Stepwise editing of a nanobody against a Holdemanella DUF6291 protein

The starting design is a 126-residue nanobody that finds no well-defined seat on its target, a DUF6291 domain-containing protein from Holdemanella. All structures and binding effects described here come from computation, and none has been measured.

Target sequence: MVDNSKPKTQKIGMVVYFDWIDTLDSLSDKQSSDLMKHILKYGKSLYEGTEIAPPSDPFVKLAFQTMKGQLDRDYQKWLNKCEQNKRNIMKRYNKDESNFDPLNP

Starting nanobody: QVQLVESGGGLVQAGDSLRLSCAASGRTSSIKIVAWFRQAPGKEREFVAAIFAKAGLTYYADSVRGRFTISKDNAKNTVNLRMNSLKSEDTAIYYCAALVTAKDGTSVSADGYVYWGQGTQVTVSS

Co-folded model of the target and the binder:
Amino acid sequence: MVDNSKPKTQKIGMVVYFDWIDTLDSLSDKQSSDLMKHILKYGKSLYEGTEIAPPSDPFVKLAFQTMKGQLDRDYQKWLNKCEQNKRNIMKRYNKDESNFDPLNP
Amino acid sequence: QVQLVESGGGLVQAGDSLRLSCAASGRTSSIKIVAWFRQAPGKEREFVAAIFAKAGLTYYADSVRGRFTISKDNAKNTVNLRMNSLKSEDTAIYYCAALVTAKDGTSVSADGYVYWGQGTQVTVSS
């Protein structure tokens, strides 16, 4: 018996991008630390369905705008993959029912 | 060492547009952020706009957002400030400044900028 009420996978990590280097290099150590912490918290908030306050530092907030777009696209790709997986499971389940023959086990 | 030279200031009427340029020379690879500041008579120098030299991200003071555009031209080693819909309160000496070492909490503060141009006067008559 399969319990379909539980998630099949948990999102425990995220993609980071090489094009962040120039932005991080332009920030102070504290700004870069605050930015990276915010990226992780925001990414996690997407998968949990929670809200998170924006960064208070204006340059951290600005730097995050581009990175937010990348994280939002990754989240949408994950949602699309989850929906495709659900459809594939349902197609397999329906195919198994239609192919069942109790006289030829 | 970095040298900054502003140009493009002048007298214009309210509603006009004006384009300032900041030419950078010397060790320009050390520049992290270029910003424009302005100082009106009897007032403190105030932040106008900034651009990240490598990443190209731009930030604007609330008073100019939507009217001014900061951009860079890497081939000419210049940073430009296009000022549209000018108002009399935009009248000031405009300074180009360069930040070479990022410090905590100083990116919009004049104190974080170590290289400054001579300034160019912008006068907007009503």

Residues are numbered sequentially along each chain, without an antibody numbering scheme. Each step edits the best design so far, called the baseline, and is compared with it.

Step 1, Y59V/S107I, replaces a CDR2 tyrosine and a CDR3 serine with branched hydrophobic residues. With the nanobody unplaced, neither original residue has an identifiable partner. The pair ranks worse. Its placement is also uncertain, so contacts cannot show whether the lost ring or the added bulk is responsible.

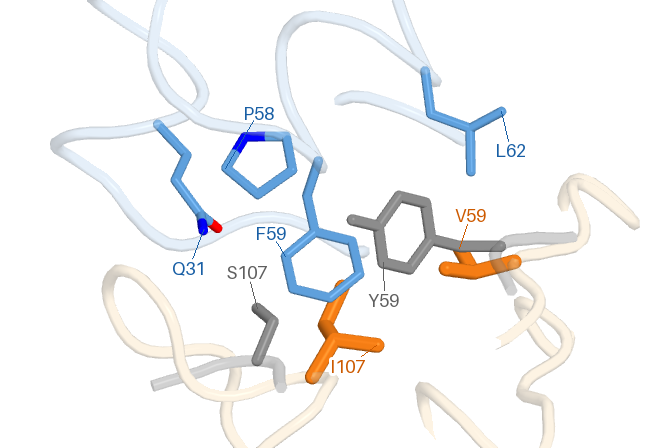
Y59V/S107I is shown with old side chains in gray, new ones in orange, and target Q31, P58, F59 and L62 in blue. In every panel, a dashed line is a polar contact in that particular model; some don't hold up in repeat predictions, and the text doesn't count them.

Step 2, K103N/S107A, removes a positive charge and a hydroxyl from CDR3, neither with a known role at the interface. The combination is expected to hurt binding. No clear binding mode emerges, and the two effects cannot be separated.

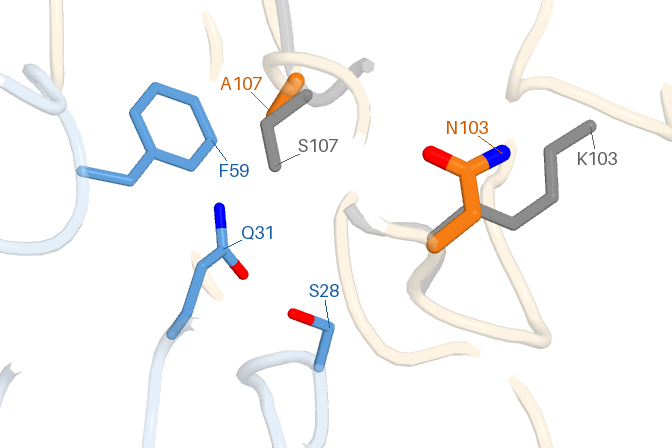
K103N/S107A is shown with target S28, Q31 and F59.

In step 3, T106Y/G112I enlarges two small CDR3 residues whose contacts are likewise undefined. It is predicted to be damaging, and the complex remains unresolved. Replacing glycine with isoleucine restricts the shapes a loop can take, but the bulky tyrosine could equally be the cause.

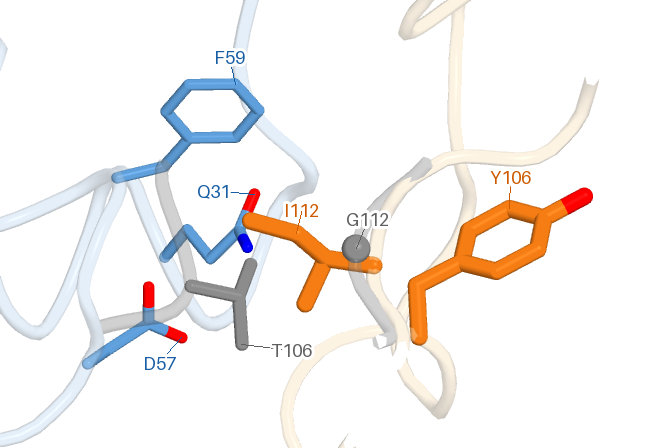
T106Y/G112I is shown with target Q31, D57 and F59, with the old binder laid onto the new pose.

Step 4, D104M, exchanges a short CDR3 acid, which has no assignable partner, for a longer nonpolar side chain. The edit is predicted to diminish binding. Although the variant offers no reliable contacts, this single change suggests that the charge or compactness of aspartate is useful here.

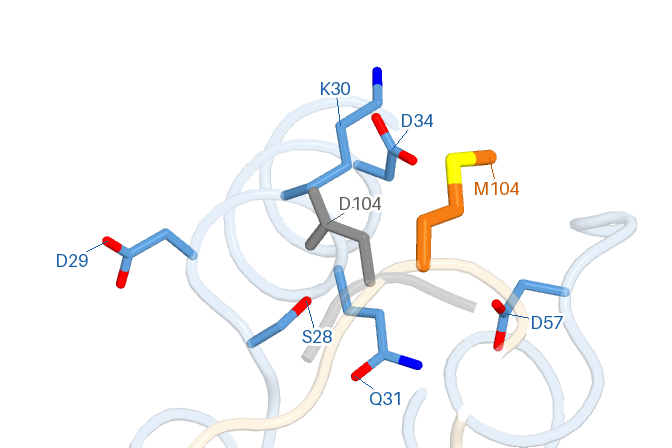
D104M is shown with target S28, D29, K30, Q31, D34 and D57.

Step 5, L57Y/D104E, makes a CDR2 leucine aromatic and lengthens the same CDR3 acid by one carbon, again in the unplaced starting design. The variant ranks worse and does not settle on the target. Both replacements of binder D104 fit a preference for a short side chain, though here the tyrosine may account for the loss.

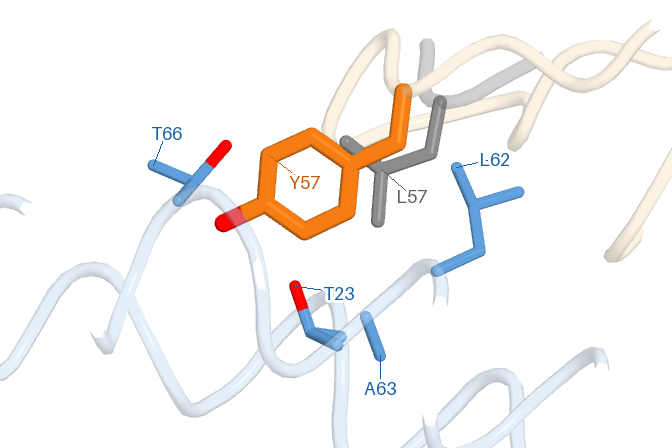
L57Y is shown with target T23, L62, A63 and T66.

Step 6, F52V/L57Y, removes an aromatic ring at one CDR2 position and adds one at another, with no established contacts at either. A loss of binding is predicted, and the orientation stays in doubt. L57Y now appears in two unfavorable pairs, but neither isolates it.

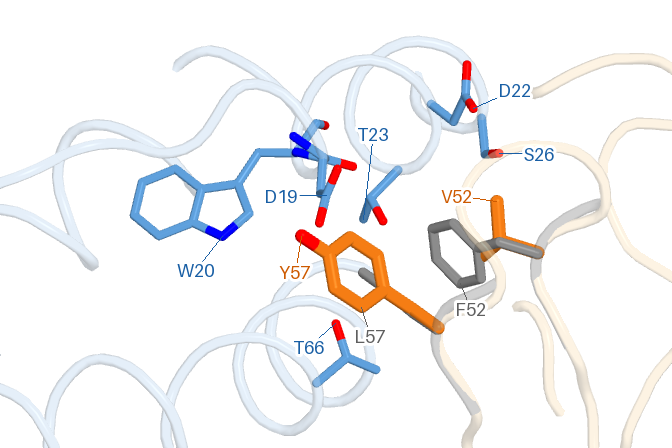
F52V/L57Y is shown with target D19, W20, D22, T23, S26 and T66, with the old binder laid onto the new pose.

Step 7, S107G, strips the side chain from a CDR3 serine that has no defined partner. The edit is predicted to be advantageous and gives a new baseline. The nanobody now takes a definite position, with G107 only grazing target F59. So slight a contact is unlikely to explain the gain. More plausibly, glycine relieves crowding or permits a backbone turn that lets neighboring residues reach the target.

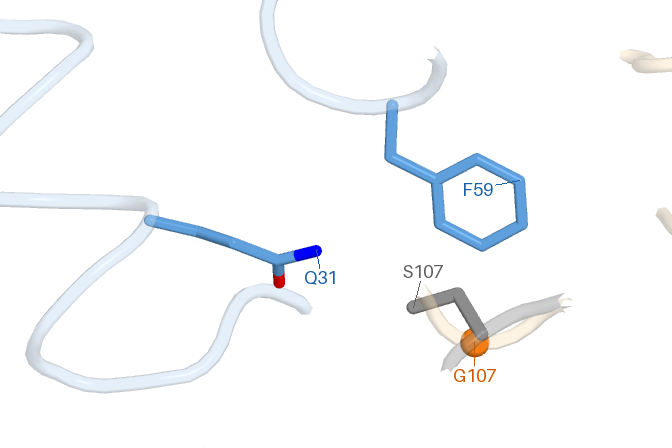
S107G is shown with target Q31 and F59.

Step 8 applies F52H/T58I to CDR2. In the baseline, binder F52 rests against target S26, L27 and F59, while binder T58 just brushes target L62. The variant ranks far worse and loses its defined placement. Histidine is smaller and more polar than phenylalanine and probably suits this largely hydrophobic patch poorly, although T58I may contribute.

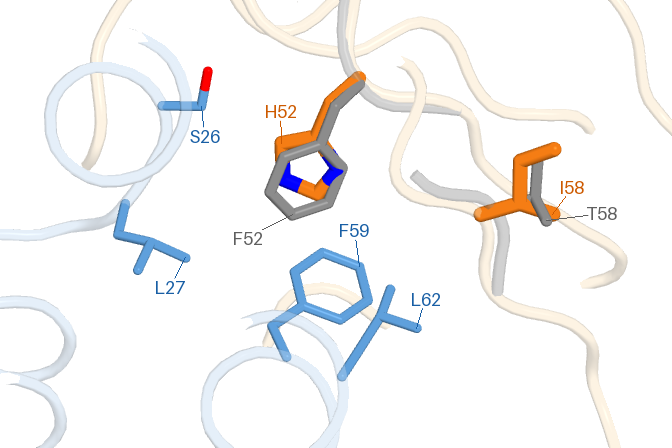
F52H/T58I is shown with target S26, L27, F59 and L62, with the variant laid onto the earlier design's pose.

Step 9, I33Y/A102Q, enlarges a CDR1 isoleucine that leans on target F59 and a CDR3 alanine that lies against target L27 and S28. Together the edits are expected to hurt. The nanobody can no longer be positioned reliably, perhaps because one or both sites lack room for the longer replacement.

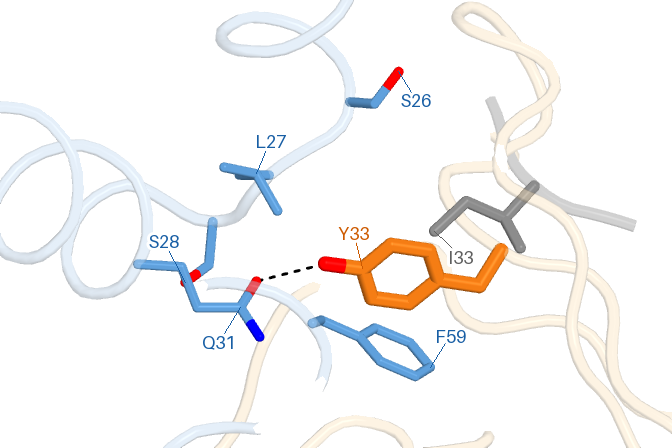
I33Y is shown with target S26, L27, S28, Q31 and F59.

Step 10, G105I, adds a branched side chain to a CDR3 glycine in marginal contact with target D57. It is predicted to be tolerated, ranking about level with the baseline, and is not kept. The isoleucine makes only a glancing contact with target Q31, which suggests a position with space to spare but little to grip.

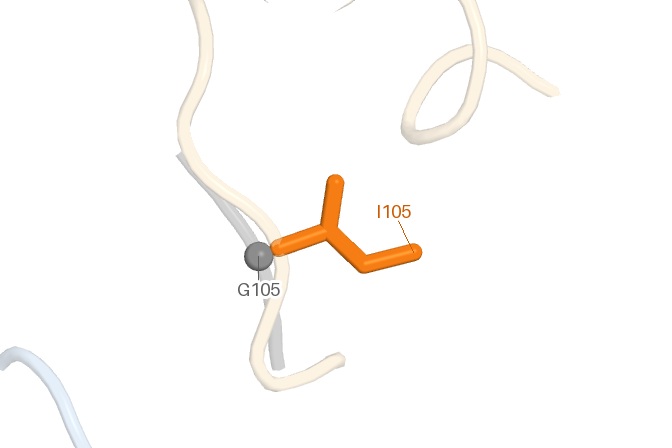
G105I is shown, with no target residue near enough to be drawn.

Step 11 is K103R/G107A in CDR3, where the lysine lightly touches target S28 and the glycine skims target F59. The pair is predicted to diminish binding, and the placement becomes uncertain. Arginine preserves the charge, and step 7 hints that even a methyl group could be unwelcome at binder position 107, but neither edit is tested alone.

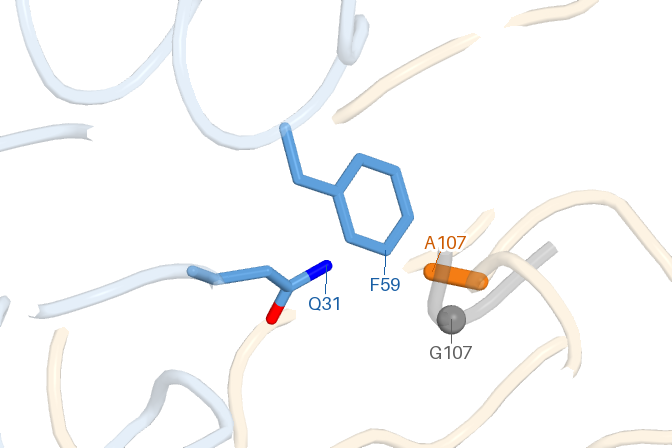
G107A is shown with target Q31 and F59.

Step 12, K54R/T106P, alters a CDR2 lysine lying against target D22 and a CDR3 threonine at the fringe of target Q31 and F59. The design ranks better, and both edits join the baseline. R54 keeps the contact with target D22 and adds a salt bridge, for which its guanidinium group is well suited. P106 nestles against target L27, Q31 and F59 and forms a backbone hydrogen bond to Q31. Elsewhere, binder A102 gains a backbone-to-backbone hydrogen bond with target S28, and binder A50 meets target F59 as binder I33 leaves it. Better charge pairing and a stiffer loop are both plausible contributors.

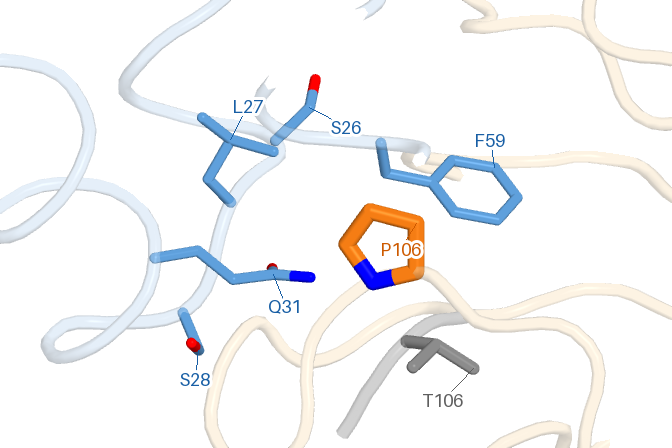
T106P is shown with target S26, L27, S28, Q31 and F59, with the old binder laid onto the new pose.

Step 13, A53W/A102P, replaces a CDR2 alanine with no consistent target contact and the CDR3 alanine whose backbone bonds to target S28. The pair is predicted to boost binding and is carried forward. P102 fits against target S26, L27 and S28 in place of that bond, while W53 still has no steady partner. Binder D104 gains a hydrogen bond to target S28, binder F52 adds a contact with target L62, and binder I33 returns to target F59 as binder A50 withdraws. Binder P106 gives up its contact with target L27 and its bond to target Q31. The second proline may shape CDR3 to this surface, though an indirect effect of the tryptophan cannot be excluded.

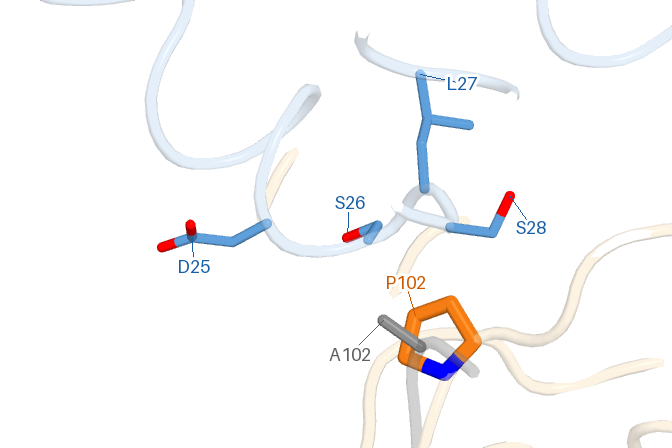
A102P is shown with target D25, S26, L27 and S28.

Step 14 makes G105I/V114D in CDR3. The glycine now sits just within reach of target Q31 and D57, and the valine has no lasting contact with the target. These edits are expected to help, and both are kept. I105 makes a backbone hydrogen bond to target Q31, while D114 remains off the interface. Binder I33 also reaches target S26, and binder A50 and framework residue F47 close in on target F59. Because G105I alone was neutral in step 10, the gain may come from V114D, from the isoleucine acting differently in a loop with two prolines, or from both.

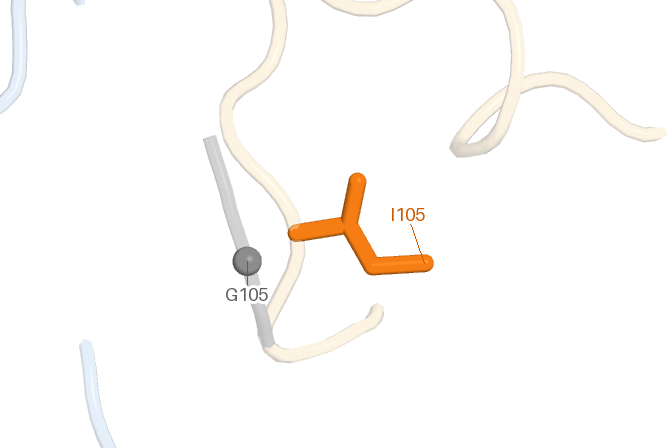
G105I is shown without target residues, as none lies close enough to be drawn.

Step 15, R54K/G107S, restores two starting residues, replacing the CDR2 arginine that pairs with target D22 and the CDR3 glycine that grazes target F59. The result is predicted to be damaging. K54 still touches target D22 but forms no salt bridge. S107 gains a hydrogen bond to target Q31 and presses on target F59, yet binder I33, A55 and V108 lose contact with target S26, D22 and P58, respectively. The serine's local gains apparently fail to offset the missing salt bridge and the looser fit elsewhere.

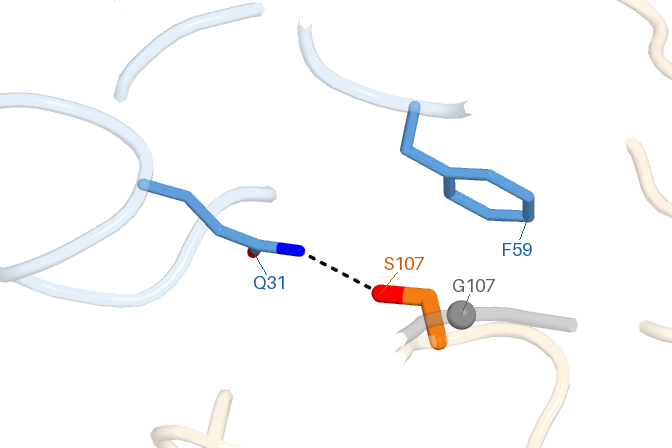
G107S is shown with target Q31 and F59.

Step 16, F52W, enlarges the CDR2 ring that sits among target S26, L27, F59 and L62. The variant ranks worse. Tryptophan touches the same residues, but binder V108 parts from target P58. The larger ring finds no new partner and may nudge the rest of the interface out of position.

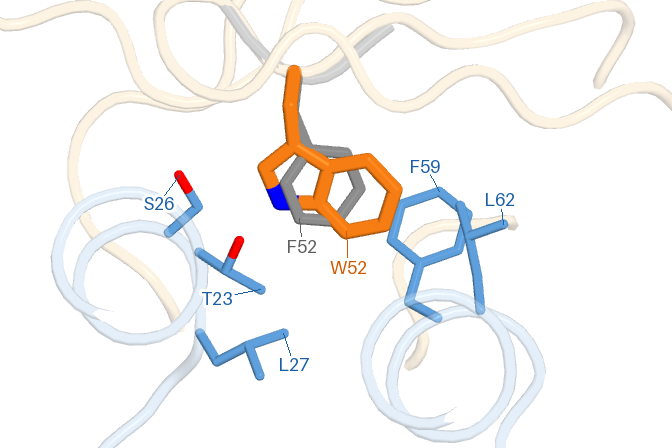
F52W is shown with target T23, S26, L27, F59 and L62.

The best design overall is the baseline from step 14, which carries A53W/K54R/A102P/G105I/T106P/S107G/V114D. It ranks far better than the starting nanobody, and its interface is predicted with confidence.

Final nanobody: QVQLVESGGGLVQAGDSLRLSCAASGRTSSIKIVAWFRQAPGKEREFVAAIFWRAGLTYYADSVRGRFTISKDNAKNTVNLRMNSLKSEDTAIYYCAALVTPKDIPGVSADGYDYWGQGTQVTVSS

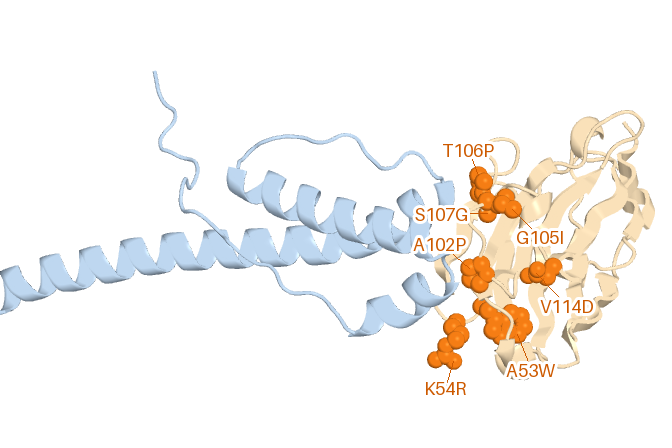
The whole final complex is shown with the target in pale blue, the binder in pale orange, and side chains that differ from the start as orange spheres.

The predictions favor a binder that covers the hydrophobic patch around target F59, on a mostly helical surface, with closely fitted aromatic and aliphatic side chains. Binder I33, F47, A50, F52, Y59 and V108 surround that residue, and binder L57 extends the cover to target L62, A63 and T66. Phenylalanine is the preferred residue among those tried at binder position 52. Around this core, the favored polar contacts are an arginine at binder position 54 for target D22, a short aspartate at 104 for target S28, and a backbone hydrogen bond from 105 to target Q31.

In CDR3, the predictions favor glycine at 107, the only improvement traced to a single edit, along with prolines at 102 and 106, each introduced as part of a pair. Binder W53 and D114 have no steady target contacts, and their value is unresolved. The clearest things to avoid are a larger ring at binder position 52, a long nonpolar residue at 104 and a side chain at 107. Paired edits also argue, less directly, against a smaller or more polar residue at 52 and against a bulky ring at 33 or a long side chain at 102.